# Substitutions in a minibinder against an extradiol ring-cleavage dioxygenase

The target is subunit B of a class III extradiol ring-cleavage dioxygenase from leotiomyceta, or possibly one domain of it.

Target sequence: MAPSVLGFGISHASPIVPKDNVEGVQKALEFMEKDMNASPYDWEMFYVEPNMDFEPLIKKLREREWDVAMVGMGLRIAPPLTVFFEKLVNTLHKELPNARIAFNTSIESTQEAVKRTLELEL

Starting binder sequence: MKFYFDDEGFKYIVEVLDDKVVLEFPDGEKYSVKYELLSEKLKEKFKKLRENNPKEFFEVVLIAVYFINV

The two are predicted to dock like this:
Amino acid sequence: MAPSVLGFGISHASPIVPKDNVEGVQKALEFMEKDMNASPYDWEMFYVEPNMDFEPLIKKLREREWDVAMVGMGLRIAPPLTVFFEKLVNTLHKELPNARIAFNTSIESTQEAVKRTLELEL
Amino acid sequence: MKFYFDDEGFKYIVEVLDDKVVLEFPDGEKYSVKYELLSEKLKEKFKKLRENNPKEFFEVVLIAVYFINV
Repeated sequence: MAPSVLGFGISHASPIVPKDNVEGVQKALEFMEKDMNASPYDWEMFYVEPNMDFEPLIKKLREREWDVAMVGMGLRIAPPLTVFFEKLVNTLHKELPNARIAFNTSIESTQEAVKRTLELEL
Repeated sequence: MKFYFDDEGFKYIVEVLDDKVVLEFPDGEKYSVKYELLSEKLKEKFKKLRENNPKEFFEVVLIAVYFINV
């Protein structure tokens, strides 16, 4: 049974993405989707917005048992998103207390991040 | 080639490589953006700003790192 992984990130369609970066974000998301769909993991992406209603996210988290929540690098390092990131992490902690939380360090390192967190001895 | 930036006393390094730019934060953490993920317009912007407006070059690289590695 493949480990289930739910990824979180900002869509290229988001109004917070600067116009000069829309194409780059779209290419990056397409790369990551292709890469993760070729991985041993059951991958799904949930796109977030800083001012979104969290009810749909909570329903998604309760839809199944998620083995890993992968929080995209942009959500963690962009200073304007710090308060949103805090709320996201606390929501994951409350709703998925047994899931691993993974942090990629580039669009190319997402499989490695998932593998690494599943291998942690806690 | 490395470019050094000081923002409010915090030191950043942008390293321009053949296939990517690498941004080093003051704590030593490194993040990169491959040129193949950039639009042609943004690649041209990187080249022009690197020579003509280093401060704006740093800002444009920082923003690309924030958004393209989502």

Nothing here was measured experimentally: both the structures and the effects on binding are computational predictions.

## Variant 1: N69F

Problem: Binder Asn69, in helix 2, rests against target Met73 and Ser106 and hydrogen-bonds to the backbone of target Ile107. What does phenylalanine do here?

Solution: It is expected to reduce affinity sharply, and the variant cannot be placed reliably on the target. Phenylalanine cannot make the hydrogen bond and may be too bulky. The starting design remains the incumbent, the best so far.

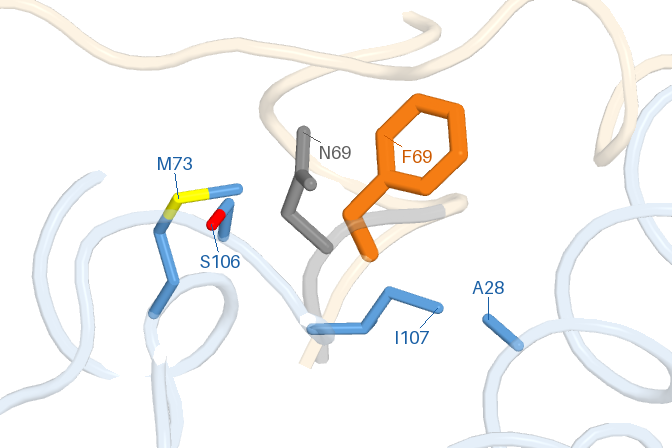
N69F, with the old side chain gray, the new one orange, and target Ala28, Met73, Ser106 and Ile107 blue. The close-ups each come from a single predicted structure, whose polar contacts are dashed; the text follows the consensus of the predictions, so the two can differ.

## Variant 2: F67Y

Problem: Binder Phe67, in helix 2, lies against target Ile16, Val17 and Pro18. How does tyrosine compare?

Solution: Predicted affinity is about the same, so the incumbent stays. The ring keeps these contacts, suggesting room for a hydroxyl. Elsewhere, binder Lys41 loses its salt bridge to target Asp20.

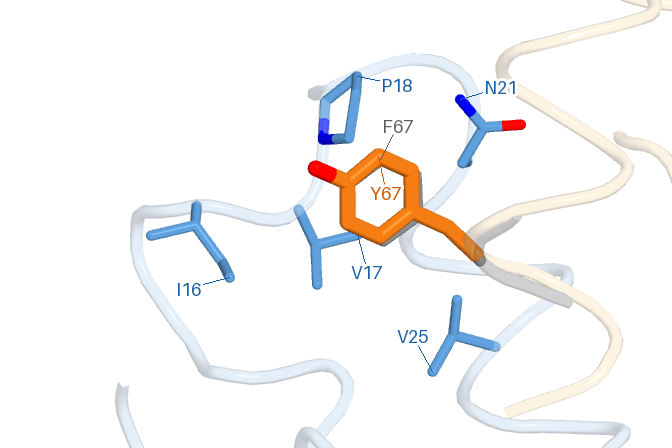
F67Y beside target Ile16, Val17 and Pro18.

## Variant 3: L38K

Problem: Leu38, in a binder loop, only grazes target Lys27. What follows from substituting lysine?

Solution: The substitution is expected to reduce affinity greatly and is dropped. No dependable binding arrangement emerges, perhaps because the two lysines repel each other.

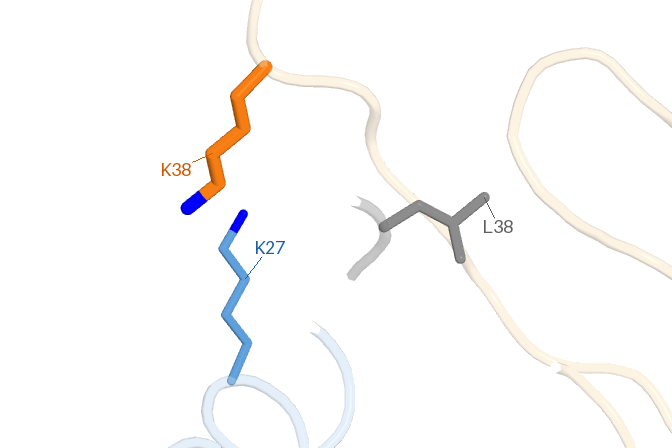
L38K overlaid on the incumbent's pose, near target Lys27.

## Variant 4: I63S

Problem: Binder Ile63, in helix 2, lightly brushes target Pro18 and Asn21. How does a small, polar serine fare?

Solution: Little change in affinity is expected, and isoleucine stays. Serine hydrogen-bonds to target Asn21, while the salt bridge from binder Lys41 to target Asp20 disappears. Gain and loss may cancel.

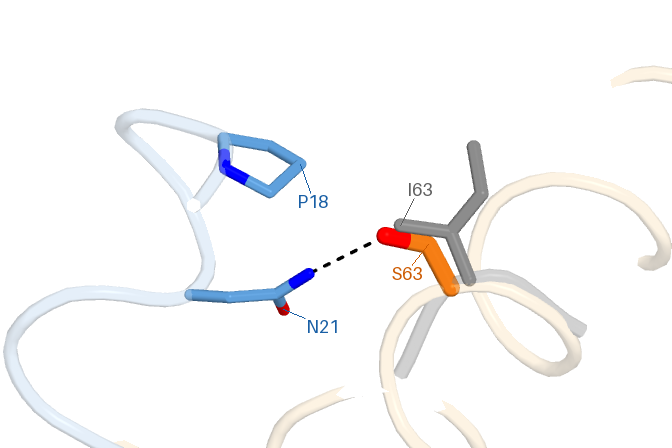
I63S with target Pro18 and Asn21.

## Variant 5: V65L

Problem: Binder Val65, in helix 2, just reaches target Met73 and Ile77. What does the longer leucine do?

Solution: It leaves predicted affinity essentially unchanged and is not adopted. Leucine meets both target residues more fully, but this extra nonpolar contact apparently adds little.

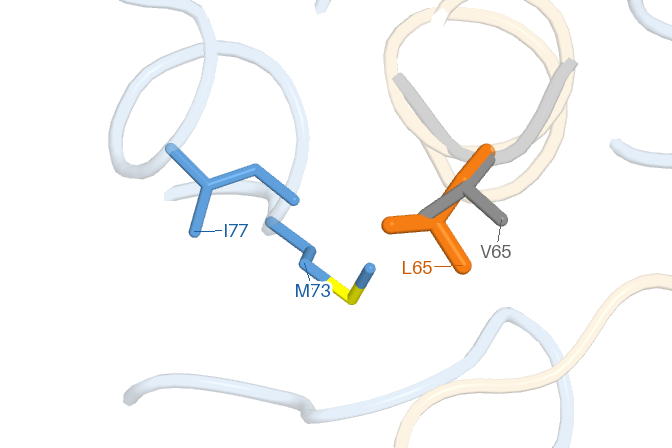
V65L next to target Met73 and Ile77.

## Variant 6: V65E

Problem: What if the same binder valine, at the edge of target Met73 and Ile77, becomes glutamate?

Solution: Glutamate is expected to reduce affinity severely, so valine stays. The modelled placement becomes uncertain. Since leucine is tolerated, the likely cost is a charge beside nonpolar side chains.

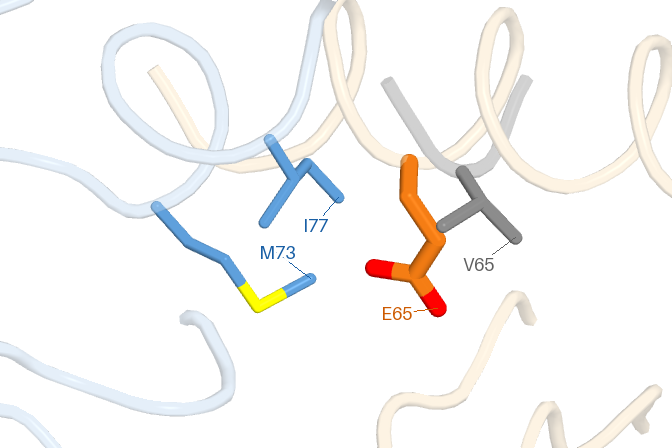
V65E next to target Met73 and Ile77.

## Variant 7: L37F

Problem: Binder loop residue Leu37 leans on target Lys27. What is the effect of phenylalanine?

Solution: L37F is expected to enhance affinity, and this variant becomes the incumbent. The ring keeps target Lys27 and adds Ala28, Phe31 and Ile107, probably burying more nonpolar surface. The gain comes even though binder Lys41 loses its salt bridge to target Asp20.

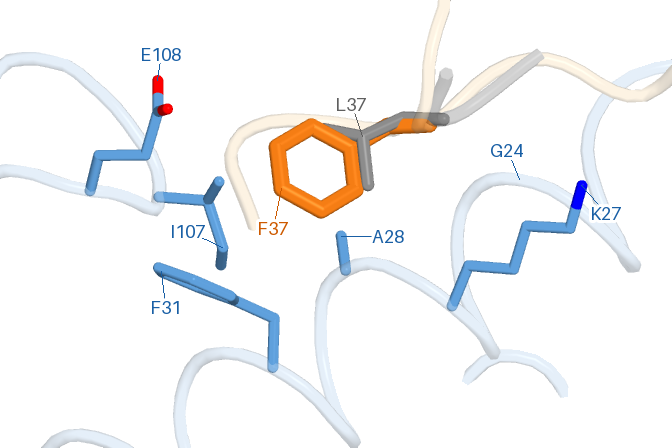
L37F among target Lys27, Ala28, Phe31 and Ile107.

## Variant 8: F37H

Problem: Binder Phe37 now spans target Lys27, Ala28, Phe31 and Ile107. How does histidine compare?

Solution: This swap is expected to reduce affinity greatly and is discarded. Of those contacts only Ile107 remains, suggesting that a smaller, more polar ring suits the patch poorly.

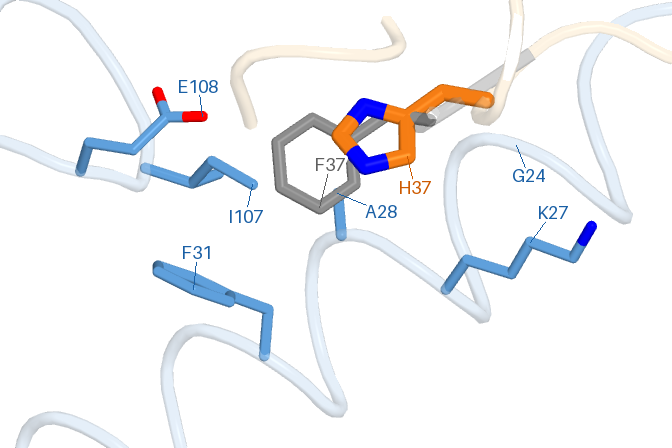
F37H among target Lys27, Ala28, Phe31 and Ile107.

## Variant 9: F37N

Problem: What happens when asparagine replaces binder Phe37 on that same patch?

Solution: Asparagine is expected to reduce affinity steeply, so phenylalanine stays. The short amide merely skims target Gly24, Lys27 and Ile107, and presumably lacks both reach and nonpolar surface.

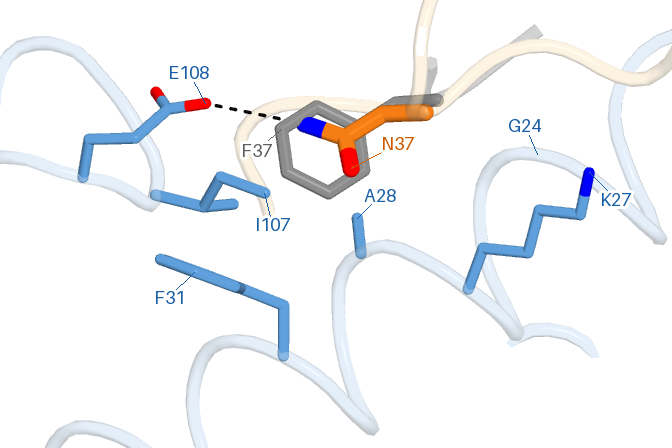
F37N with target Gly24, Lys27, Phe31 and Ile107.

## Variant 10: E36K

Problem: Binder loop residue Glu36 makes marginal contact with target Lys27. What does reversing its charge with lysine do?

Solution: The reversal is expected to enhance affinity, making E36K+L37F the incumbent. Binder Lys36 forms a salt bridge with target Glu108. The two glutamates lie close together in the starting design, so attraction plausibly replaces repulsion.

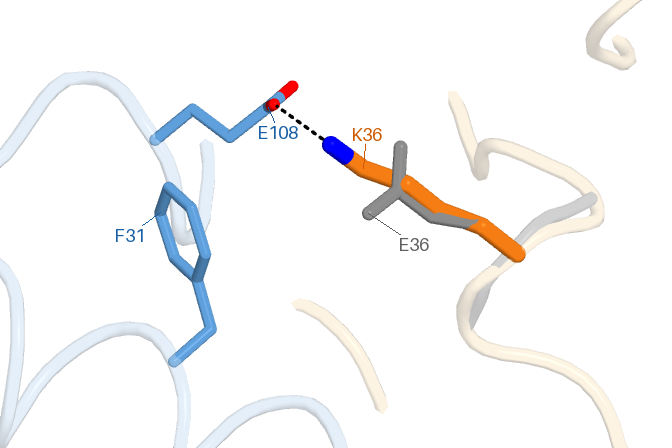
E36K with target Phe31 and Glu108.

## Variant 11: Y31K

Problem: Binder Tyr31, on strand 4, covers target Met73 and Ile77. How does lysine fare there?

Solution: It is expected to reduce affinity and is not kept. Lysine retains target Met73 but loses Ile77, probably because a flexible, charged chain covers this nonpolar pair less well than a ring.

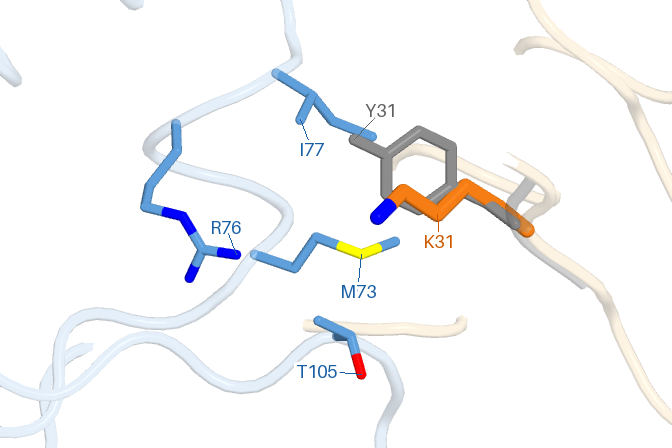
Y31K near target Met73, Arg76 and Ile77.

## Variant 12: F37D

Problem: In the incumbent, binder Phe37 touches target Lys27, Ala28, Phe31, Ile107 and Glu108. What does aspartate do?

Solution: F37D is expected to reduce affinity drastically and is rejected. No reliable complex is modelled. A short, charged group likely sacrifices the ring's packing and may repel target Glu108.

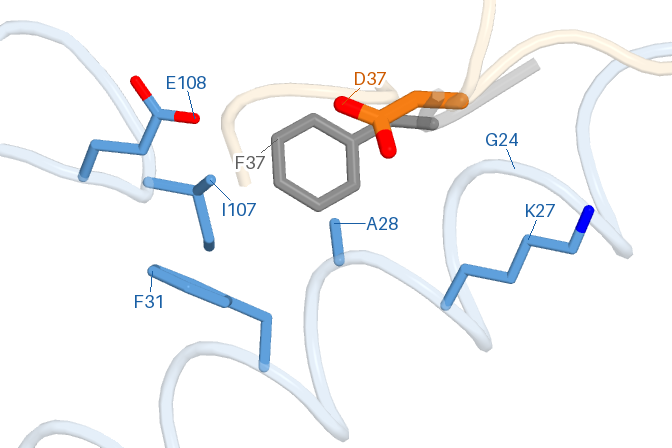
F37D with target Lys27, Phe31, Ile107 and Glu108.

## Variant 13: F37L

Problem: With binder Lys36 in place, what if Phe37, on the same target patch, returns to leucine?

Solution: Reverting is expected to reduce affinity greatly, so the incumbent stands. Leucine holds only target Lys27. Binder Lys36 loses its salt bridge to target Glu108, binder Leu38 its backbone hydrogen bond to target Lys27, and binder Ile68 its contact with target Val25. A new backbone hydrogen bond between binder Val70 and target Met73 does not compensate. The ring may therefore help position its neighbours.

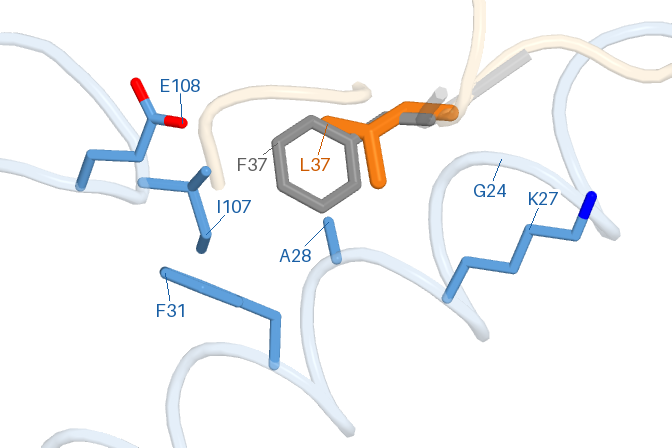
F37L with target Lys27, Phe31, Ile107 and Glu108.

## Variant 14: N69S

Problem: Binder Asn69 still contacts target Met73 and Ser106 and hydrogen-bonds to the Ile107 backbone. How does serine compare?

Solution: Serine is expected to reduce affinity sharply and is set aside. It keeps only target Met73, and binder Leu42 loses contact with target Asp20. Although polar, serine seems too short to make the hydrogen bond.

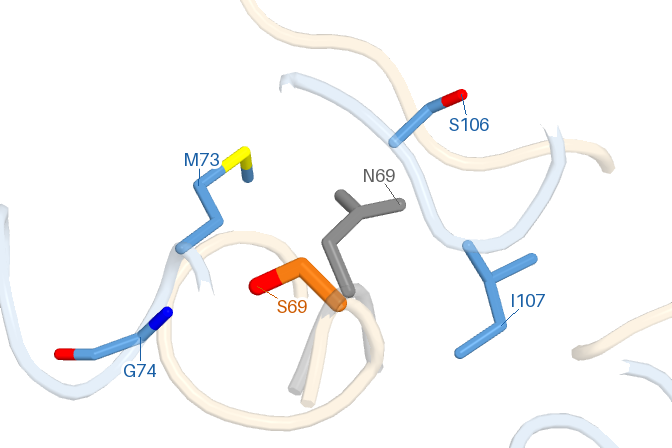
N69S beside target Met73, Gly74, Ser106 and Ile107.

## Variant 15: N69F

Problem: In the E36K+L37F incumbent, what does phenylalanine do in place of binder Asn69, with those same contacts?

Solution: Once again it is expected to reduce affinity greatly, with no trustworthy placement, and asparagine stays. Together with serine, this suggests that the site needs both a particular size and a hydrogen-bonding group.

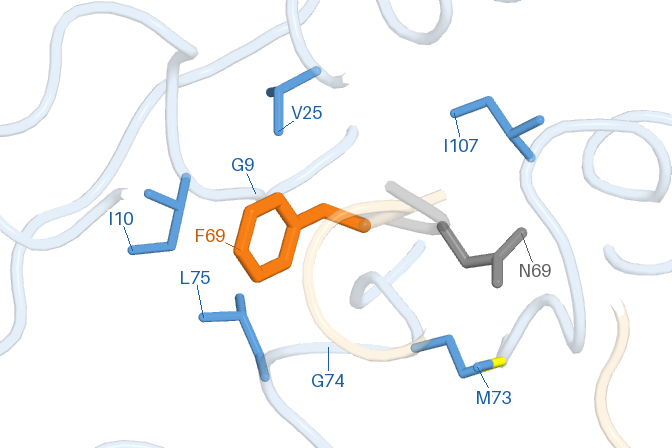
N69F overlaid on the incumbent's pose, near target Met73, Gly74 and Ile107.

## Variant 16: F10E

Problem: Binder Phe10, on strand 2, has no consistent contact with the target. What is the effect of glutamate?

Solution: F10E is expected to enhance affinity and joins the incumbent. Glutamate makes no lasting contact either, so the contacts do not explain the gain.

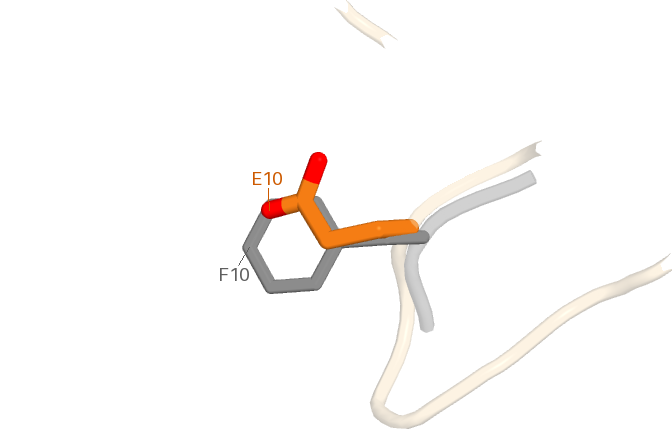
F10E, with no target residue close enough to be drawn.

## Variant 17: F37M

Problem: Binder Phe37 still meets target Lys27, Ala28, Phe31, Ile107 and Glu108. How does methionine fare?

Solution: The substitution is expected to reduce affinity, so phenylalanine remains. Methionine keeps only target Phe31, and binder Val70 loses contact with target Gly9. A flexible nonpolar chain apparently cannot match the broad ring.

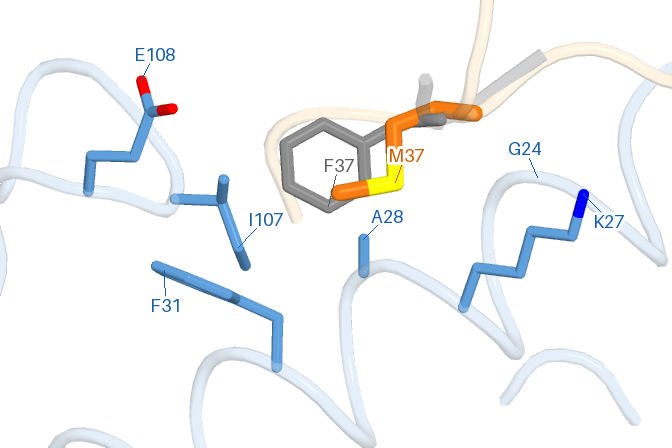
F37M among target Lys27, Ala28, Phe31 and Ile107.

## The final design: F10E+E36K+L37F

The best design overall carries F10E+E36K+L37F, a combination expected to enhance affinity greatly over the start, and its interface is predicted with confidence.

Final binder sequence: MKFYFDDEGEKYIVEVLDDKVVLEFPDGEKYSVKYKFLSEKLKEKFKKLRENNPKEFFEVVLIAVYFINV

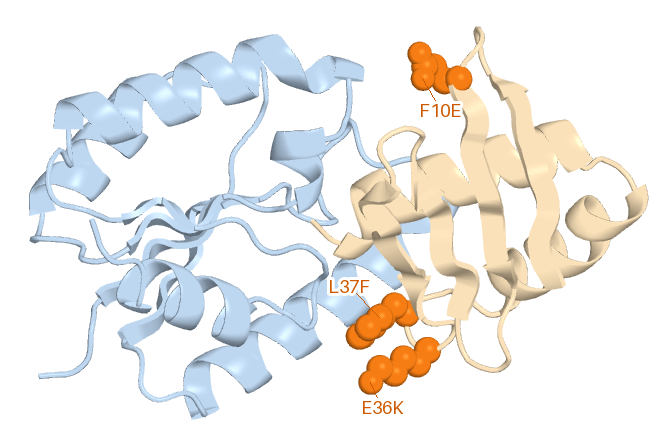
The whole final complex, with the target pale blue, the binder pale orange and the side chains of F10E+E36K+L37F as orange spheres.

## What this target wants from a binder

The predictions favor phenylalanine at binder position 37, spread across target Lys27, Ala28, Phe31 and Ile107, and asparagine at position 69, hydrogen-bonded to the target's Ile107 backbone. Every replacement tried for either residue lowers predicted affinity. They also favor lysine at binder position 36, which joins binder Lys34 in pairing with target Glu108, and tyrosine over lysine at position 31. Glutamate at position 10 is preferred for reasons that remain unclear.

Binder helix 2 supplies further nonpolar contact: Tyr66 lies on target Ile77, Ala78 and Pro79, and binder Phe67 on target Ile16, Val17 and Pro18. This helix tolerates tyrosine at 67, serine at 63 or leucine at 65, without a predicted gain.

In the binder, the predictions argue against smaller, polar or flexible side chains at 37, serine or a bulky ring at 69, glutamate at 65 beside the target's nonpolar Met73 and Ile77, and lysine at 38 beside target Lys27.